Side-chain edits in a nanobody designed against a Microbacterium album toxin

The target is a toxin from Microbacterium album, or possibly one domain of it.

Target sequence: MMAIEWRSSAFKHYPQEDAEHAIRHRKFVLEHFDIDIEDGKPFDLFIGPARDGRMLEVFINRSAPPVAKVFHVLHLKDKTKRRAREIIEQRKGQTP

Starting nanobody, numbered sequentially along the chain: EVQLVESGGGLVQAGGSLRLSCVASGILVSKQIMAWYRQPPGNERDWVATIRGDKTFYADSVKGRFTVSRDNAKNTLYLQMNSLEPEDTATYYCWDLRYSIWGQGTLVTVSS

Predicted starting complex, target first:
Amino acid sequence: MMAIEWRSSAFKHYPQEDAEHAIRHRKFVLEHFDIDIEDGKPFDLFIGPARDGRMLEVFINRSAPPVAKVFHVLHLKDKTKRRAREIIEQRKGQTP
Amino acid sequence: EVQLVESGGGLVQAGGSLRLSCVASGILVSKQIMAWYRQPPGNERDWVATIRGDKTFYADSVKGRFTVSRDNAKNTLYLQMNSLEPEDTATYYCWDLRYSIWGQGTLVTVSS
């Protein structure tokens, strides 16, 4: 069972309820999307809808189970979509 | 093809030291963001340390005891583990961010 911690700065733009909705109804997850520049921990990208249907990008650190820390919630940016696509393409050349 | 091969694990008494190695092929260790993870028996894989360029980052549980480094000439990432404790018992994995590739792991057992 994964416990969720919320960094207070994550809600600068969207309330916790929208972030929870986006995680629960996520359309896409990319594990190990990048590292957090503050602590060096890898984090995952979740893409899913807010309660009004607007697509959000959510950054979740799952590096220390059973705790997941959400530290970024924002509307889905084009550059995030492009970066995710690039990572997927890079990783297709490597068989799991 | 990218491969990571960990080695250096073994059985050690509490308070002892081990150095783990991760030999890379298909990537240059000097150009990657890389990390060490560990999986204690019966648990999920936990982040241990990250190296990005000249910067290093550590989980709170290992700070001051573990040091990540690399030897670019040997294309190898290291984890120096000192003052080992029984809770450090785990399979240790090398990982790279770019391809999200894992090595096979190397088992470290710390007896009390």

All structures and binding outcomes here are computational predictions, and none comes from an assay.

The first candidate combines Y99K and I101V in the binder's CDR3, and its predicted binding deteriorates. Tyr99 rests against the target's Gln90 and Gln94, whereas Lys99 only grazes Arg91 and Gln94. Val101 keeps the contact that Ile101 makes with Gln94. Elsewhere, the binder's Trp95 loses the target's Pro42, and its Ser100 loses a hydrogen bond to His32. The missing aromatic ring is a plausible cause, although this pair cannot separate the edits.

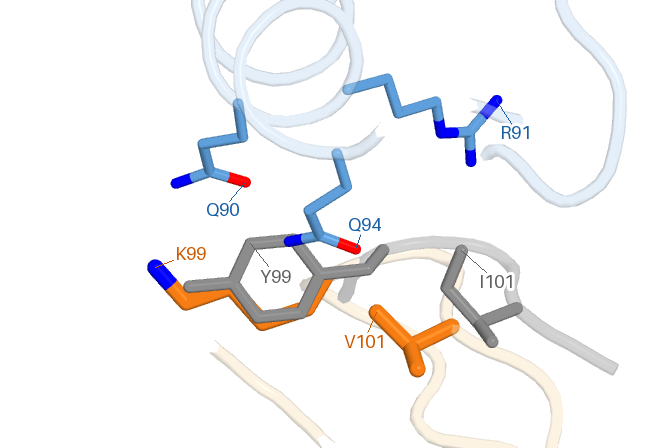
Y99K and I101V beside the target's Gln90, Arg91 and Gln94, with old side chains in gray, new ones in orange and target residues in blue. Dashes in these pictures mark polar contacts in a single prediction; only those that persist from model to model count as bonds in the text.

With L97I and S100T, also in CDR3, the binder is predicted to hold the target more loosely. In the starting design, Leu97 lies against the target's His32 and Asp34 and makes a backbone hydrogen bond to Arg91, while Ser100 bonds to His32 and touches Arg91. Both replacements branch close to the backbone, which could constrain the loop, but no reliable pose emerges to test that idea.

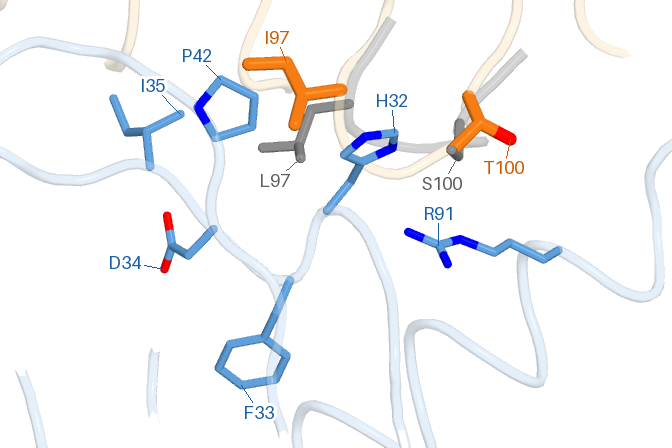
L97I and S100T with the target's His32 to Ile35, Pro42 and Arg91.

Once S100Y is made, the modelled interaction is preserved at the level of the best design so far, still the starting one. Tyr100 gives up the hydrogen bond to the target's His32 and instead leans on His32 and Arg91. The binder's Arg52 gains a salt bridge to Asp34 and its Phe57 reaches Ile35, while Trp95 loses His32. Gains and losses appear to cancel, and the edit is not kept.

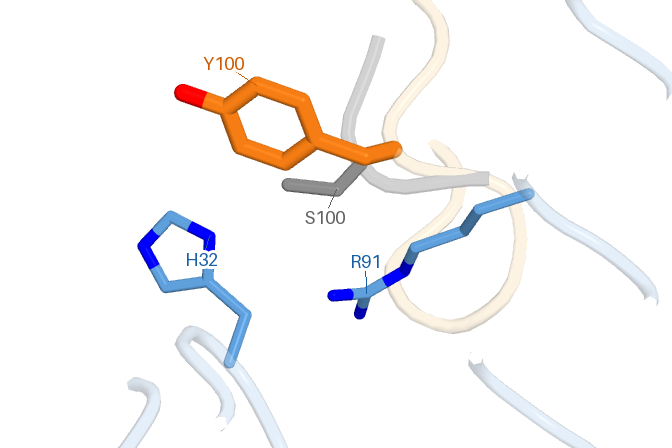
S100Y beside the target's His32 and Arg91.

The candidate with L97I alone shows essentially no change in predicted binding. Ile97 reproduces leucine's contacts with the target's His32 and Asp34, along with the backbone bond to Arg91. The earlier loss with L97I and S100T therefore points to the threonine or to the combination. Leu97 stays.

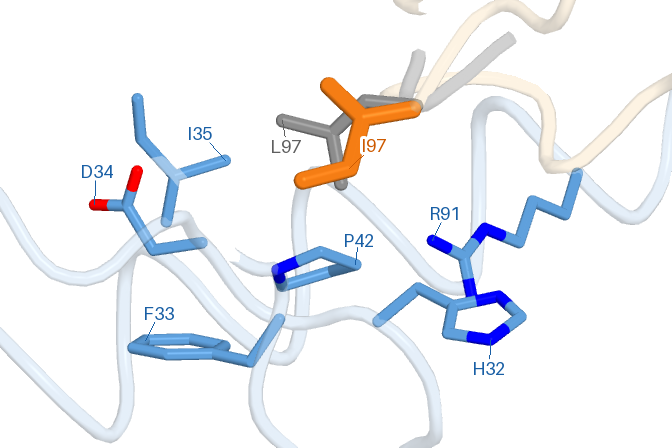
L97I with the target's His32 to Ile35, Pro42 and Arg91.

The predicted affinity of the L97N and I101Q variant is maintained, although its pose shifts. Asn97 loses leucine's contacts and makes a backbone hydrogen bond to the target's Arg83, while Gln101 adds a hydrogen bond to Gln94. The binder's Tyr37 meets His32, and Arg52 trades Ile35 for a bond to the backbone of the target's Ile37. Against these gains, the binder's Val2 leaves Gln94 and its Glu44 approaches the like-charged Glu31. Neither edit is kept.

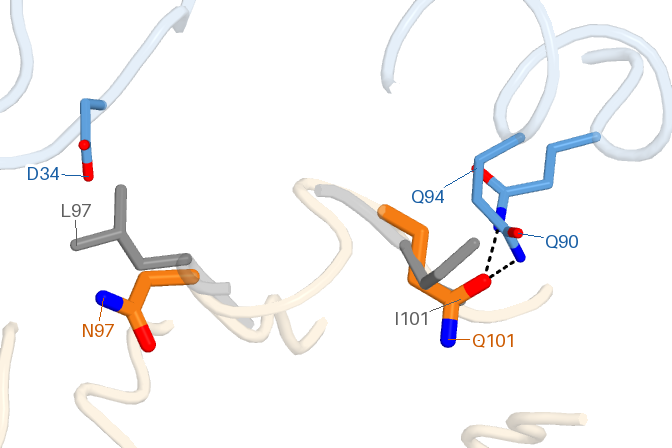
L97N and I101Q near the target's Asp34, Gln90 and Gln94, with the old binder laid onto the new pose.

If Y99K is introduced alone, predicted binding is severely impaired. Tyrosine's contacts with the target's Gln90 and Gln94 give way to a complex that cannot be placed with confidence. A flexible lysine probably substitutes poorly for a flat ring, and its positive charge may be unwelcome near the target's Arg91. Why the loss is smaller alongside I101V remains unexplained.

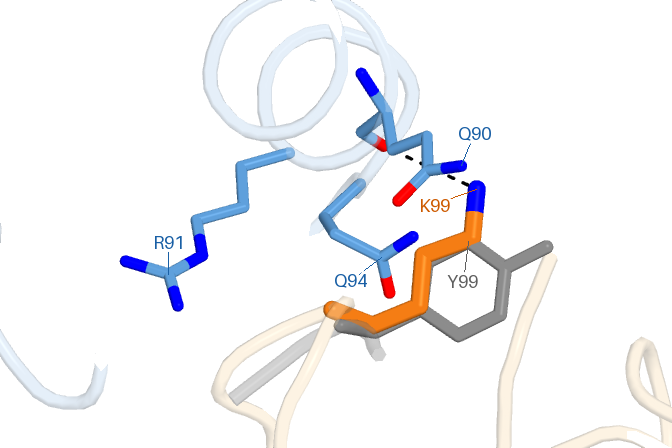
Y99K beside the target's Gln90, Arg91 and Gln94.

After Y99F, computed binding remains comparable. Phe99 sits against the target's Gln90 and Gln94 just as tyrosine does, suggesting that the ring matters and the hydroxyl is dispensable. With no gain, Tyr99 is retained.

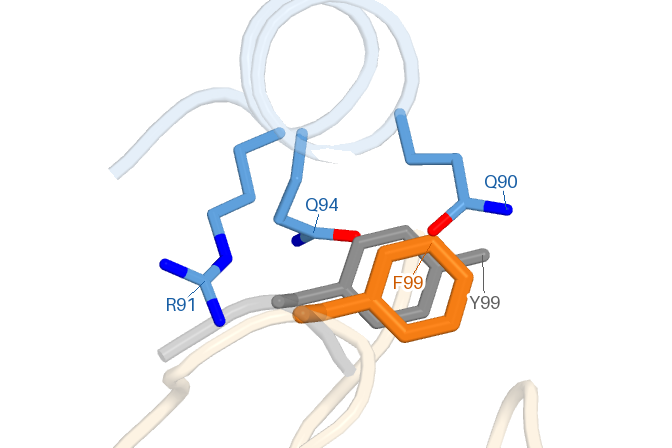
Y99F beside the target's Gln90, Arg91 and Gln94.

With T50L in CDR2, the binder is expected to bind far more loosely. Thr50 fits against the target's strand residues Ile35 and Gly40 and hydrogen-bonds to the Gly40 backbone. Leucine is bulkier and cannot make that side-chain bond, and either difference may explain why the variant has no dependable pose.

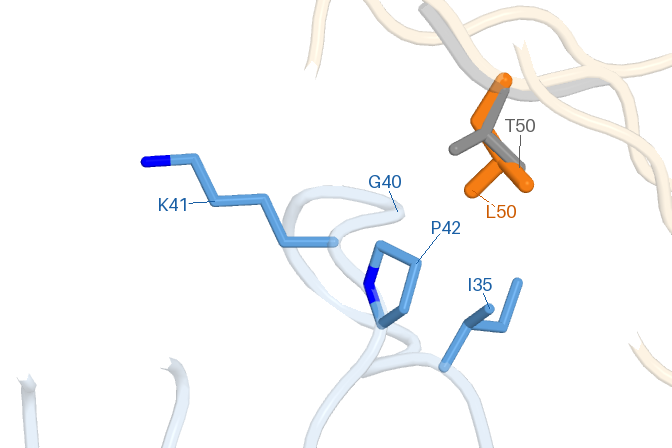
T50L with the target's Ile35, Gly40, Lys41 and Pro42, the variant laid onto the earlier design's pose.

Once F57T is made, also in CDR2, the predicted interaction is undermined. Phe57 covers the target's Asp39 and Gly40, which the shorter Thr57 scarcely reaches. Because glycine has no side chain and leaves its backbone accessible, a broad ring probably suits this surface better than a small polar group.

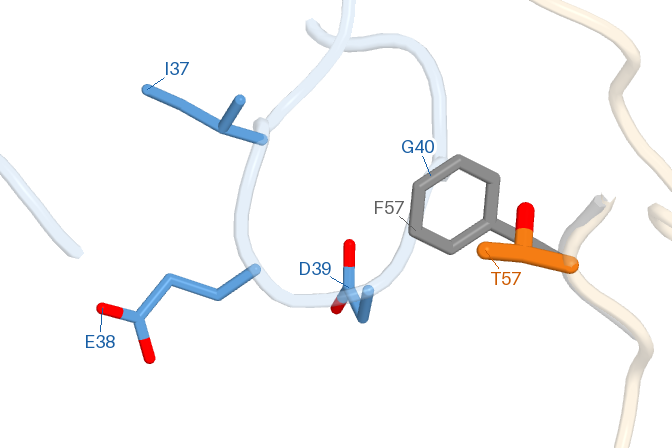
F57T beside the target's Ile37, Glu38, Asp39 and Gly40.

The S30G candidate, edited in CDR1, shows no real change in modelled binding. Neither serine nor glycine makes a lasting contact with the target here, which is consistent with the neutral result. Ser30 stays.

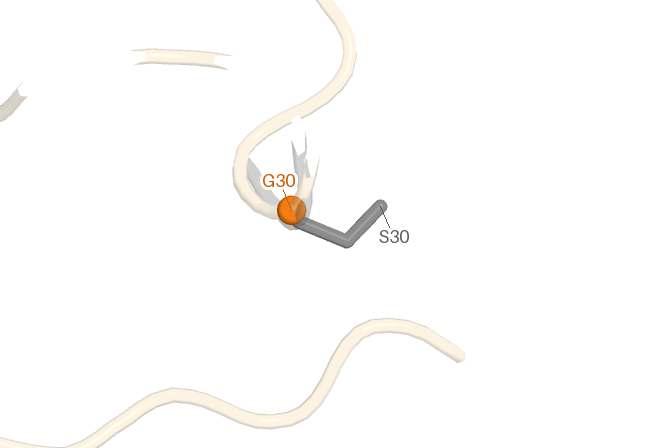
S30G, with no target residue close enough to be drawn.

The R98E variant's computed affinity is maintained despite the charge reversal in CDR3. Like Arg98, Glu98 rests on the target's helical Gln90 and bonds to Arg91 through the backbone, and it adds a hydrogen bond to Gln90. A positive charge thus seems unnecessary here, but the added bond brings no evident gain and the edit is set aside.

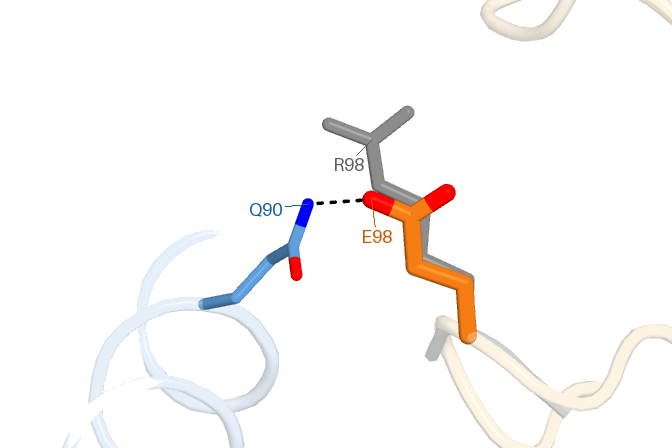
R98E beside the target's Gln90.

If R52K in CDR2 and R98Q in CDR3 are introduced together, predicted binding improves. Lys52 keeps arginine's contact with the target's Ile35. Gln98 preserves the contact with Gln90 and the backbone bond to Arg91, and its amide hydrogen-bonds to Gln90. Since Glu98 makes a similar bond without benefit, that bond is an incomplete explanation, and neither edit can be credited alone. Both are carried forward in what is now the best design so far.

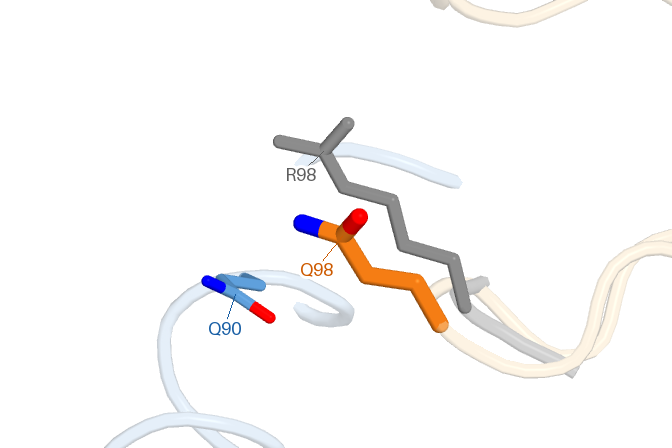
R98Q beside the target's Gln90.

After T50N on this new background, predicted binding deteriorates sharply. No trustworthy pose replaces the one in which Thr50 meets the target's Ile35 and bonds to the Gly40 backbone. Asparagine can donate hydrogen bonds, so polarity alone seems insufficient. Together with T50L, this suggests that the site needs threonine's compact shape and precisely placed hydroxyl.

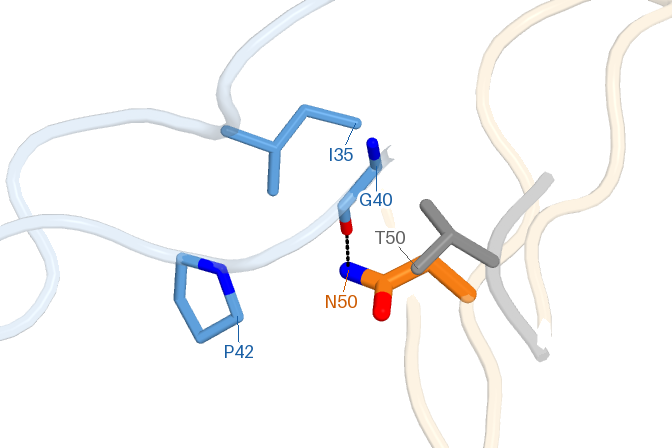
T50N with the target's Ile35, Gly40 and Pro42.

With S100Q, the binder is predicted to bind about as tightly as the best design so far, in a shifted pose. Where Ser100 bonds only to the target's His32, Gln100 bonds to the backbone of His32 and Phe33, to Arg91 and, through its own backbone, to Gln94. It also presses against Ile87 and Arg91. The binder's Tyr37 gains His32 and Pro42, and Trp47 gains Pro42, but Val2 loses Gln94 and Ile33 loses Ile35. These losses may offset the richer local network, and the edit is not kept.

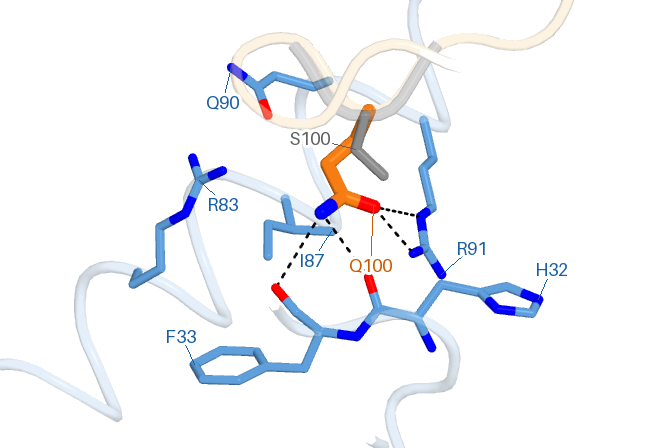
S100Q among the target's His32, Phe33, Arg83, Ile87, Gln90 and Arg91, with the old binder laid onto the new pose.

Once I33T is made in CDR1, the modelled interaction is strengthened. Both the old isoleucine and the new threonine touch the target's Ile35, so the contacts do not explain the gain. Threonine keeps the branched shape in a smaller, more polar form, which may suit a partly exposed position. The edit is carried forward.

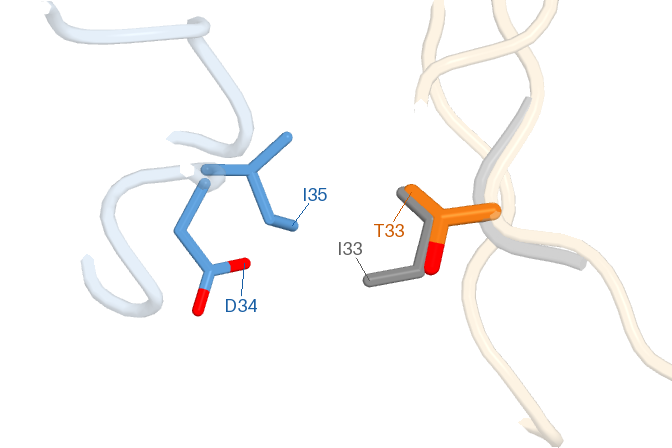
I33T beside the target's Asp34 and Ile35.

The F57W candidate is a predicted improvement on the best design so far. On this background, Phe57 touches the target's Ile37, Asp39 and Gly40. Trp57 keeps these contacts, extends to Ile35 and hydrogen-bonds to the backbone of Ile37. The indole offers both a wider face and an NH donor, and its success fits the loss seen with the small threonine. It too is carried forward.

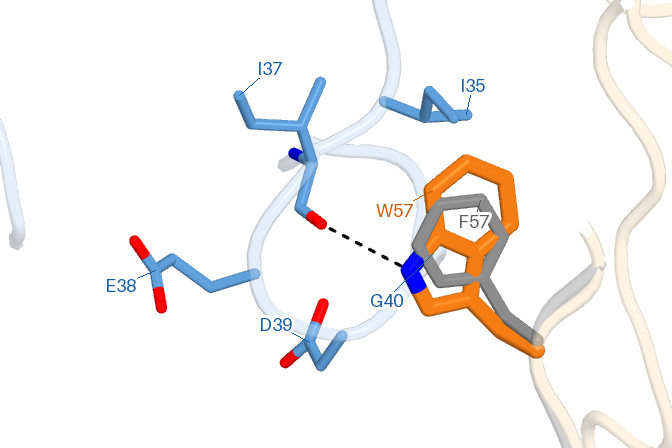
F57W with the target's Ile35 and Ile37 to Gly40.

The Y99W variant's predicted affinity decreases. Trp99 lies against the target's Gln90 and Gln94 as tyrosine does, so the contacts reveal no cause. Given that phenylalanine is tolerated and lysine is not, the site may prefer a single six-membered ring. Tyr99 stays.

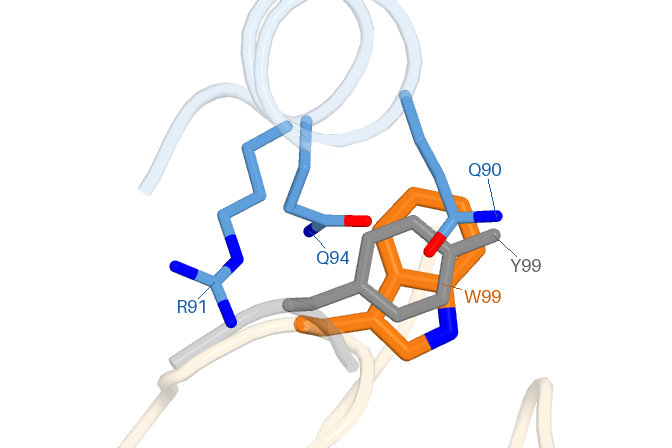
Y99W beside the target's Gln90, Arg91 and Gln94.

If K52W and Q98I are introduced together, computed binding is greatly impaired. Trp52 contacts the target's Ile37 in place of Ile35, which the binder's Leu97 now touches. Ile98 retains the contact with Gln90 and the backbone bond to Arg91. Both edits replace flexible polar side chains with hydrophobic ones, but their effects cannot be separated, and these modest contact changes hardly account for so large a loss. Neither is kept.

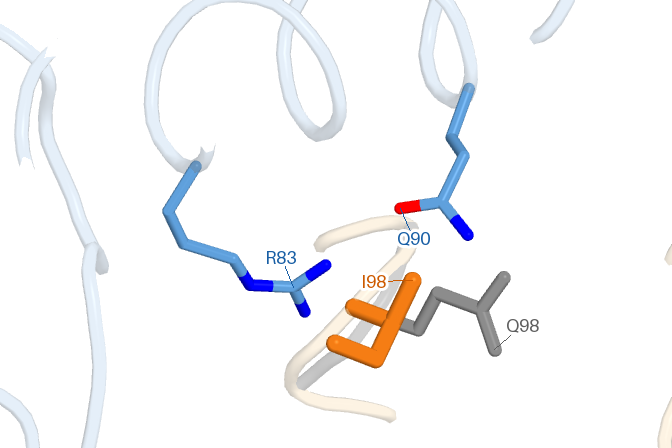
Q98I near the target's Arg83 and Gln90.

The best design overall carries I33T, R52K, F57W and R98Q. It is predicted to bind far better than the starting nanobody, although confidence in its modelled interface is only moderate.

Final sequence: EVQLVESGGGLVQAGGSLRLSCVASGILVSKQTMAWYRQPPGNERDWVATIKGDKTWYADSVKGRFTVSRDNAKNTLYLQMNSLEPEDTATYYCWDLQYSIWGQGTLVTVSS

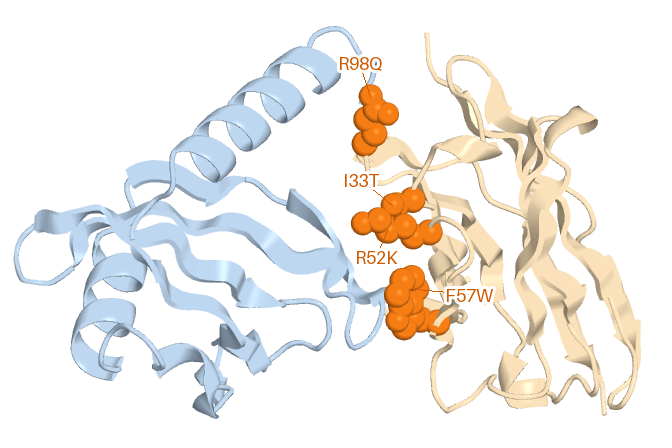
The final complex, with the target in pale blue, the binder in pale orange and the side chains that differ from the start as orange spheres.

The predictions favor a binder that engages both the target's strands and loop from His32 to Pro42 and its helical end around Gln90, Arg91 and Gln94. On the first surface, they favor threonine at binder position 50, bonded to the Gly40 backbone, and a large aromatic at 57, with tryptophan the best of those tried. The binder's Thr33 and Lys52 meet Ile35, while its Trp47 and Trp95, never varied, cover Gly40 to Pro42 and His32. Leucine or isoleucine at 97 links His32 and Asp34 to the helix.

On the second surface, the predictions favor tyrosine or phenylalanine at binder position 99, with Val2 also meeting Gln94. Position 98 bonds to Arg91 through its backbone and accepts long polar side chains of either charge or none, glutamine being favored in combination with Lys52. Position 100 accepts serine, tyrosine or glutamine, and extra contacts there bring no predicted gain. The changes to avoid are leucine or asparagine at 50, threonine at 57, lysine or tryptophan at 99, and the pairings of Ile97 with Thr100 and Trp52 with Ile98.